Tuning a nanobody against a Halococcus thailandensis HTH protein

The surface this nanobody covers on its target, an HTH domain-containing protein from Halococcus thailandensis, takes in the end of a helix, the loop after it, a charged C-terminal tail and a small patch nearer the N-terminus. Every structure and binding outcome here is computed rather than measured.

Target sequence: MNDERDEQSGRFKQKYDPEQILEAVREEDGGATASEVADRLDAPRRSIHTRLSQLHEHGRLGKRDVGPSVLWTVADTEER

Starting nanobody: QVQLQESGGGLVQAGGSLRLSCAVSGSTSNIRATDWYRQAPGKQRELVASLSKTGGPLYADSVKGRFTITRDNAKNTVYLQMNSLKPEDTAVYYCHALQLPEGSPFIYDQYWGQGTQVTVSS

In silico complex, binder last:
Amino acid sequence: MNDERDEQSGRFKQKYDPEQILEAVREEDGGATASEVADRLDAPRRSIHTRLSQLHEHGRLGKRDVGPSVLWTVADTEER
Amino acid sequence: QVQLQESGGGLVQAGGSLRLSCAVSGSTSNIRATDWYRQAPGKQRELVASLSKTGGPLYADSVKGRFTITRDNAKNTVYLQMNSLKPEDTAVYYCHALQLPEGSPFIYDQYWGQGTQVTVSS
């Protein structure tokens, strides 16, 4: 019963870095699905989806529905 | 307009602590997030910590467990408590804010402070 704790504590911390997730989204032209980000970062899709949702709540990502999928994009910003 | 003023940077020995402050002033309605970034010489600016209006904090993996971002709403100030500092934390630290204007909900305005230097010696 320790397998999920070991995976979560060690590998998920590295794969949850906000800048790595944002960079993975940028690498996908026109935006990224959670599956594409998870594949790029070699991380569980559900964990990646949770982090994408958190980044969206912090204003770092936009999202839109494209057919059956959610497409994540780096939020548009203007420097002032 | 939002103005951001950092303070609290300085020279500290490895293992030490510093607290950075970011005073937030001006037209502060609809701020979605207030953040700390840092930029070390020769490196890209990177997110260190973020506080959203309604959610919990976000941290870069390199600082999680050592740094804490908090807000004092009465003082309109965001803090970064930095503990167990390492030479790798040496950088200019910038306060940053994202604001979603009321009449234009699709493009965030970004605001940056002037930066404060943190130097961690071994």
């Amino acid at each position: 019963m320790n397998d999920e704790r070991d995976e979560q504590s060690g590998r998920f911390k590295q794969k949850y870095d906000p800048e790595q997730i944002l960079e993975a989204v940028r690498e996908e032209d026109g935006g990224a699905t959670a599956s594409e980000v998870a594949d790029r970062l070699d991380a569980p899709r559900r964990s990646i989806h949770t982090r994408l949702s958190q980044l969206h709540e912090h204003g770092r990502l936009g999202k839109r529905d494209v057919g059956p999928s959610v497409l994540w994009t780096v939020a548009d910003t203007e420097e002032r | 307009q939002v103005q951001l003023q950092e303070s609290g940077g300085g020279l500290v020995q490895a293992g030490g602590s510093l607290r950075l402050s970011c005073a937030v002033s001006g037209s502060t309605s609809n701020i979605r997030a207030t953040d700390w970034y840092r930029q070390a010489p020769g490196k890209q600016r990177e997110l260190v910590a973020s506080l959203s209006k309604t959610g919990g904090p976000l941290y870069a993996d390199s600082v999680k467990g050592r740094f804490t971002i908090t807000r004092d709403n009465a003082k309109n100030t965001v803090y970064l408590q930095m503990n167990s500092l390492k030479p790798e934390d040496t950088a200019v630290y910038y306060c940053h804010a994202l604001q979603l204007p009321e009449g234009s909900p699709f493009i965030y305005d970004q605001y940056w402070g002037q930066g404060t230097q943190v130097t961690v010696s071994s």

Numbering runs sequentially along each chain, without an antibody scheme. At the start, the binder's CDR1 and CDR2 gather around target E57 and H58, while its framework reaches target D17, P18 and R60. CDR3 pairs backbone to backbone with the tail, from target D76 to R80. Each variant makes swaps in the baseline, the best binder design so far.

Is there any binding benefit from L to V at position 58 with D to Y at position 109? None: the pair is a large predicted liability. In the baseline, binder L58 rests against target Q54, L55 and H58, and binder D109 forms a salt bridge with target R80. The variant has no reliable pose. Valine shortens the reach and tyrosine removes the charge, so either could be responsible.

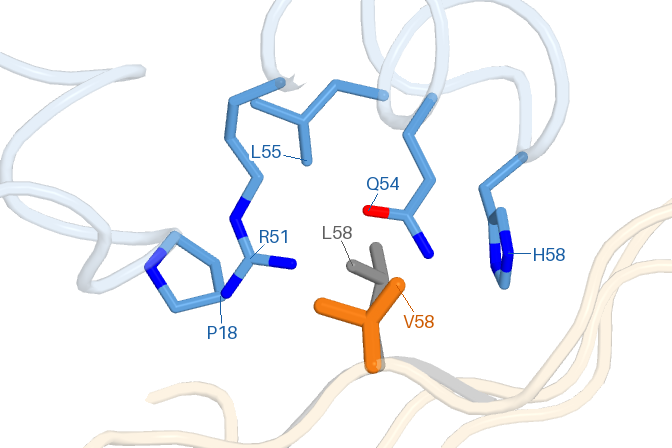
L to V at position 58, overlaid on the earlier pose, with the old side chain gray, the new one orange and target P18, R51, Q54, L55 and H58 blue. Throughout, dashed lines are the polar contacts of just the one model drawn; the text counts only contacts that most of the models share.

Does F to R at position 106 with I to V at position 107 tend to improve or spoil binding? It is predicted to improve it, and this variant becomes the baseline. Before and after, CDR3 position 106 only grazes target D76, and position 107 lies against target D76 and T77. Elsewhere, binder L98 gains contact with target R60, and binder G55 loses a backbone hydrogen bond to target E57. These shifts do not clearly explain the gain.

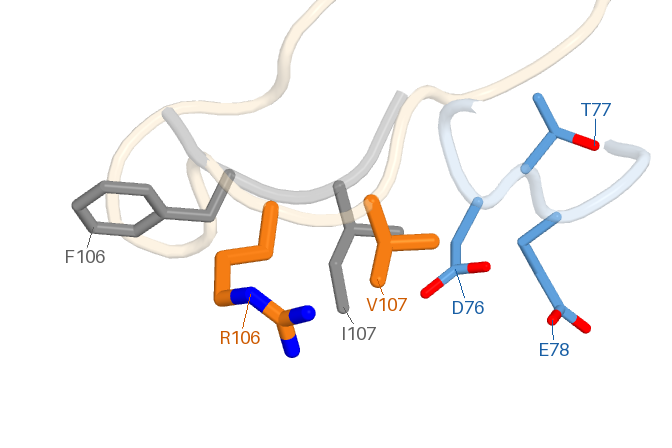
F to R at position 106 and I to V at position 107, beside target D76, T77 and E78.

How does D to Y at position 35 with V to H at position 107 change binding? It sharply erodes predicted binding. Binder D35 in CDR1 has a salt bridge to target R60, and binder V107 sits against the tail. Both replacements bring bulky rings that may crowd the interface, but the variant cannot be placed with confidence.

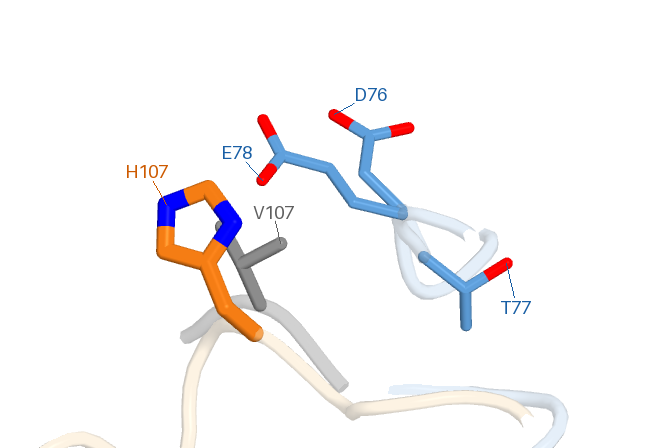
V to H at position 107, beside target D76, T77 and E78.

Would L to H at position 51 with L to W at position 58 be preferred over the baseline? No, the baseline is expected to bind far better. In CDR2, binder L51 hardly meets target H58, whereas binder L58 nestles among target P18, Q54, L55 and H58. No dependable pose emerges. Tryptophan may be too large for that space, or histidine may unsettle the binder itself.

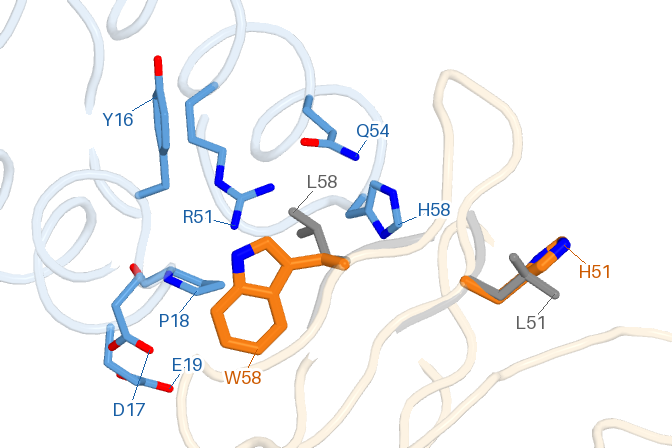
L to H at position 51 and L to W at position 58, overlaid on the earlier pose near target P18, Q54 and H58.

Does R to N at position 32 with L to R at position 98 make the nanobody bind better? No, predicted binding falls steeply. Binder R32 hydrogen-bonds to the backbone of target H56 and E57, while the shorter asparagine only brushes the area. Binder T54 also loses its hydrogen bond to target E57. At CDR3 position 98, leucine lies against target G59 and R60. Arginine adds a hydrogen bond to the G59 backbone but sets a positive charge against R60, which may be costly.

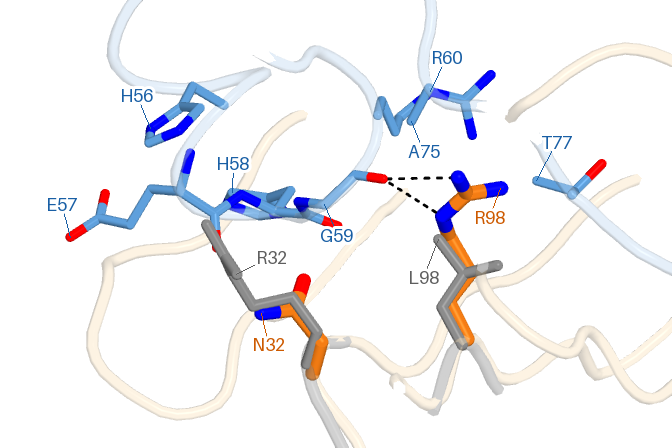
R to N at position 32 and L to R at position 98, with target H56 through R60, A75 and T77.

Is the variant with Y to V at position 59 a better binder than the baseline? No, it is predicted to be poorer. Either side chain at this CDR2 position only skims target P18 and R51, so the contacts do not explain the loss. Tyrosine may help support the binder's own structure.

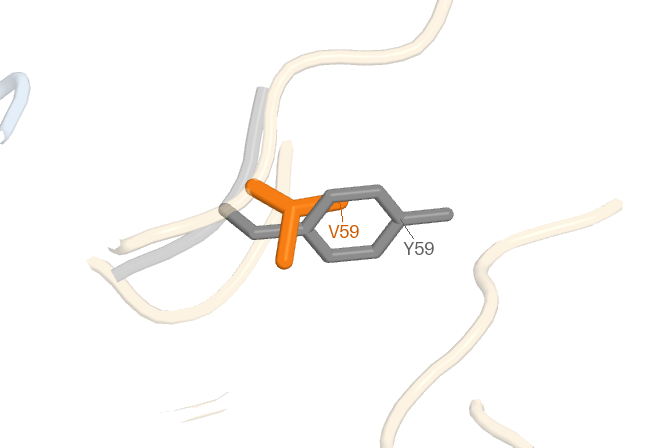
Y to V at position 59, with no target residue near enough to draw.

Any binding benefit from D to G at position 35 with L to I at position 58? The prediction is about the same, so the baseline stays. Isoleucine keeps leucine's contacts with target P18, Q54, L55 and H58. Glycine gives up the salt bridge to target R60, and binder W112 stops packing against target E79. The bridge looks dispensable here, although one swap could be offsetting the other.

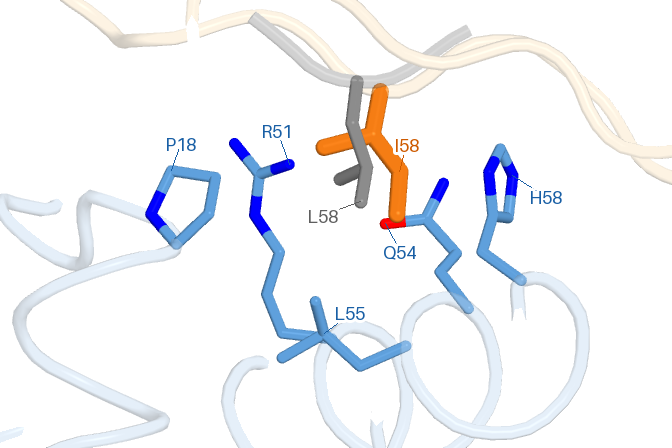
L to I at position 58, among target P18, R51, Q54, L55 and H58.

Does S to R at position 50 tend to improve or spoil binding? It is predicted to spoil it badly. Binder S50 in CDR2 sits against target H58 and hydrogen-bonds to it. Arginine yields no trustworthy pose, probably because its long side chain cannot fit where serine does.

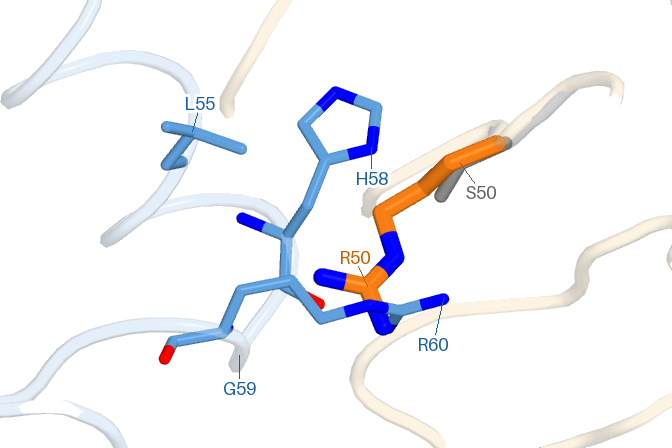
S to R at position 50, overlaid on the earlier pose beside target L55, H58, G59 and R60.

How does P to T at position 57 change binding? It boosts predicted binding, and the swap is carried forward. Binder P57 makes a backbone hydrogen bond to target Q54, whereas threonine only grazes target Q54 and H58. Meanwhile, binder S52 gains a hydrogen bond to target E57, and binder W112 loses its packing against target E79. Removing the rigid proline may let CDR2 settle more favorably.

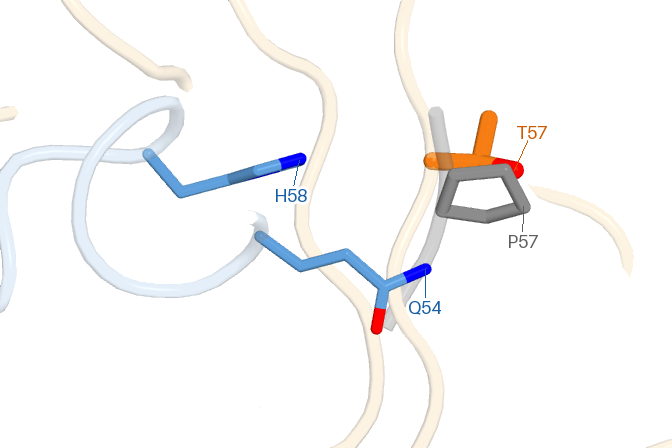
P to T at position 57, near target Q54 and H58.

Would G to Y at position 56 be preferred over the baseline? No, the baseline has far better modeled binding. Binder G56 lightly touches target E57 and H58, and with tyrosine there the binder finds no convincing placement. A large ring probably lacks room so close to the helix.

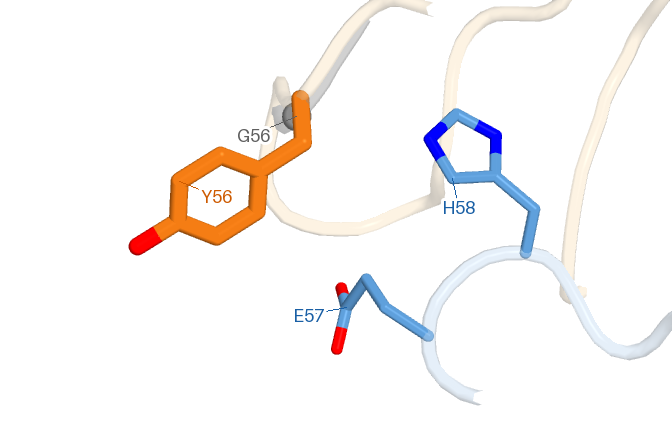
G to Y at position 56, beside target E57 and H58.

Does G to Y at position 56 with Y to R at position 111 improve binding? No, predicted binding is far worse, again without a reliable pose. Binder Y111 lies against target R80, so arginine would bring like charges together. Its own effect is unknown, since tyrosine at position 56 causes a large loss alone.

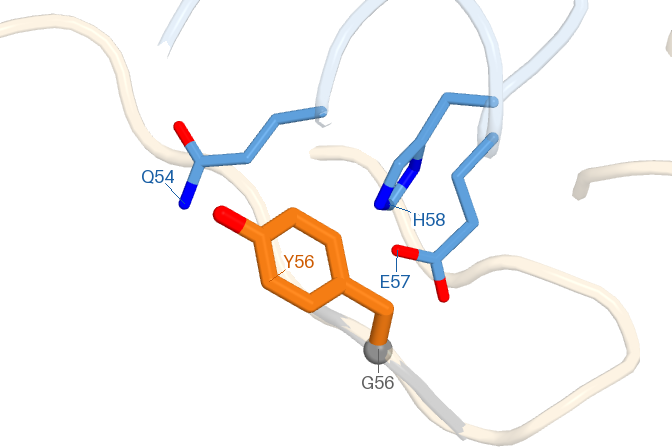
G to Y at position 56, overlaid on the earlier pose near target Q54, E57 and H58.

Does S to E at position 50 give a better binder than the baseline? No, it is predicted to be a much poorer one. Serine's close, hydrogen-bonded fit against target H58 gives way to an uncertain pose. Since glutamate and arginine both fare badly here, size seems a likelier cause than the sign of the charge.

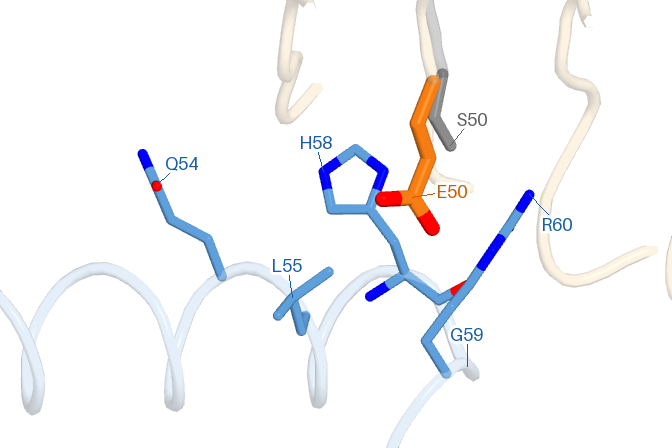
S to E at position 50, overlaid on the earlier pose near target Q54, L55, H58, G59 and R60.

Is there any binding benefit from T to P at position 54 with G to N at position 56? None: together they are a predicted liability. Proline loses threonine's hydrogen bond to target E57. Asparagine packs against that glutamate and hydrogen-bonds to it, where glycine only brushes it, and binder W112 regains packing against target E79. Proline may constrain the loop, but neither swap is tested alone.

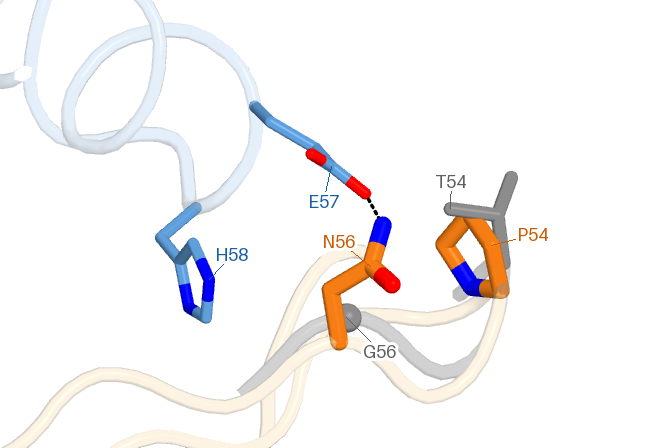
T to P at position 54 and G to N at position 56, beside target E57 and H58.

Does G to S at position 56 with Q to A at position 110 tend to improve or spoil binding? It is expected to improve it, and both swaps join the baseline. Serine turns glycine's light touch into packing against target E57 and H58, and hydrogen-bonds to H58 through both backbone and side chain. Alanine loses glutamine's contacts with target T77, but still lies against target E79 and pairs with the backbone of target E78 and R80. Serine's contacts are a plausible source of the gain, though the swaps cannot be separated.

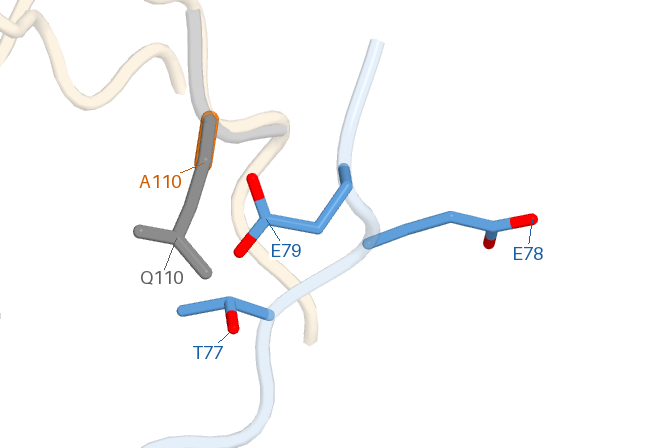
Q to A at position 110, beside target T77, E78 and E79.

How does R to N at position 32 with S to Y at position 56 change binding? It severely erodes predicted binding and leaves the pose in doubt. The swaps remove the arginine that reaches the backbone of target H56 and E57 and the serine that bonds to target H58. The result fits the earlier losses involving these replacements.

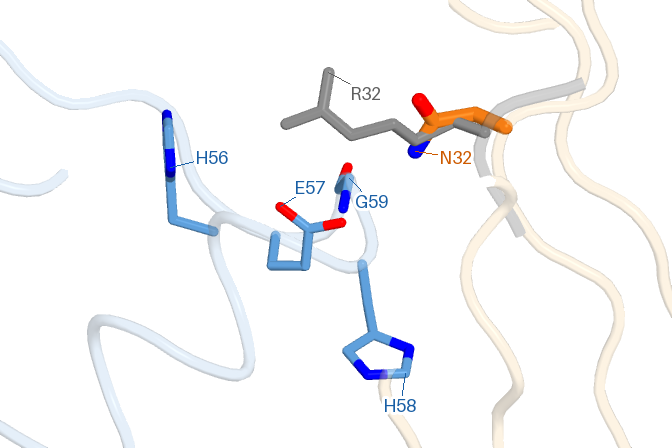
R to N at position 32, near target H56, E57, H58 and G59.

Would D to V at position 109 be preferred over the baseline? No, the baseline is predicted to bind better. Valine still rests against target R80 but cannot form aspartate's salt bridge. Binder D35 also loses its bridge to target R60, and binder L98 its packing there. The negative charge appears useful, perhaps partly for keeping the binder seated.

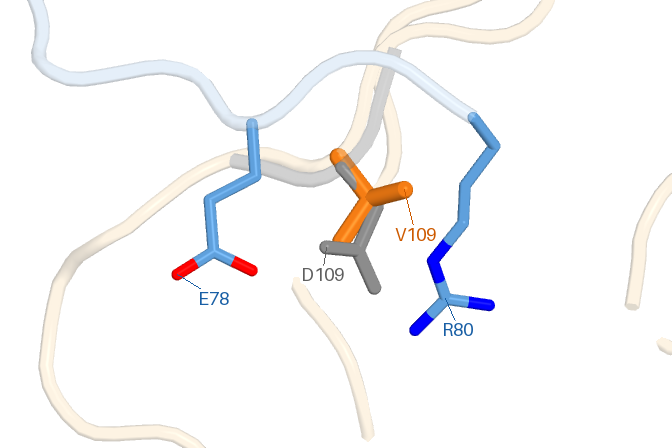
D to V at position 109, beside target E78 and R80.

Does L to A at position 98 make the nanobody bind better? No, computed binding drops sharply. Leucine covers target G59 and R60, while alanine makes no lasting contact. Binder R32 loses its hydrogen bond to the backbone of target E57, and binder D35 its bridge to target R60. New hydrogen bonds from binder S56 and T57 to target Q54 do not compensate, suggesting that leucine's nonpolar bulk anchors this region.

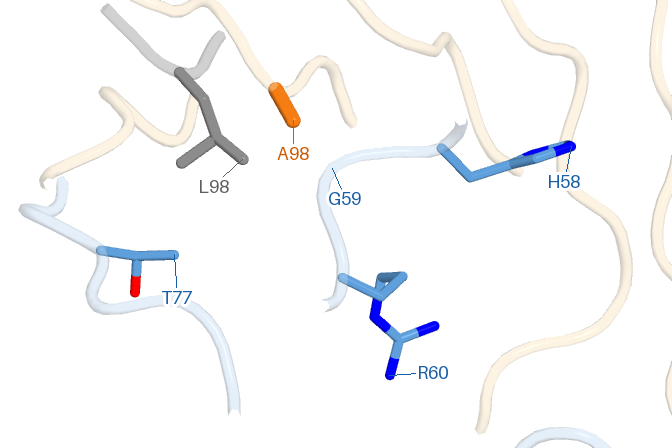
L to A at position 98, near target H58, G59, R60 and T77.

The best design overall carries G to S at position 56, P to T at position 57, F to R at position 106, I to V at position 107 and Q to A at position 110. It is predicted to bind far better than the start, with a confidently modeled interface.

Final sequence: QVQLQESGGGLVQAGGSLRLSCAVSGSTSNIRATDWYRQAPGKQRELVASLSKTGSTLYADSVKGRFTITRDNAKNTVYLQMNSLKPEDTAVYYCHALQLPEGSPRVYDAYWGQGTQVTVSS

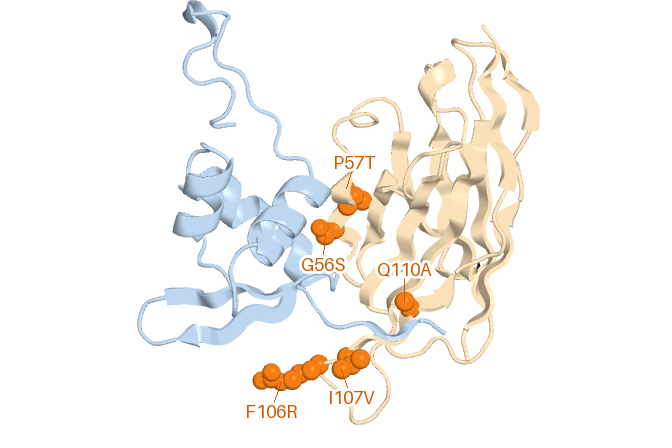
The whole final complex, with the target pale blue, the binder pale orange and the side chains that differ from the start as orange spheres.

What does this target want from a binder? Around target E57 and H58, the predictions favor small hydroxyl-bearing side chains at binder positions 50, 52, 54 and 56, with threonine over proline at 57 and tyrosine over valine at 59. They favor keeping binder R32 to reach the backbone at the helix end, and a medium nonpolar side chain at binder position 58, leucine or perhaps isoleucine. Over target G59 and R60, they favor leucine at binder position 98. Along the tail, the favored design pairs backbones through binder positions 108 and 110, where alanine suffices at the latter, and sets binder D109 against target R80.

The clearest things to avoid, by these predictions, are long charged side chains at binder position 50, a large ring at 56, trimming 98 to alanine and losing the charge at 109. Bulky aromatics at binder positions 35 and 58, asparagine at 32 and arginine at 98 are also suspect, though each appears only alongside another swap.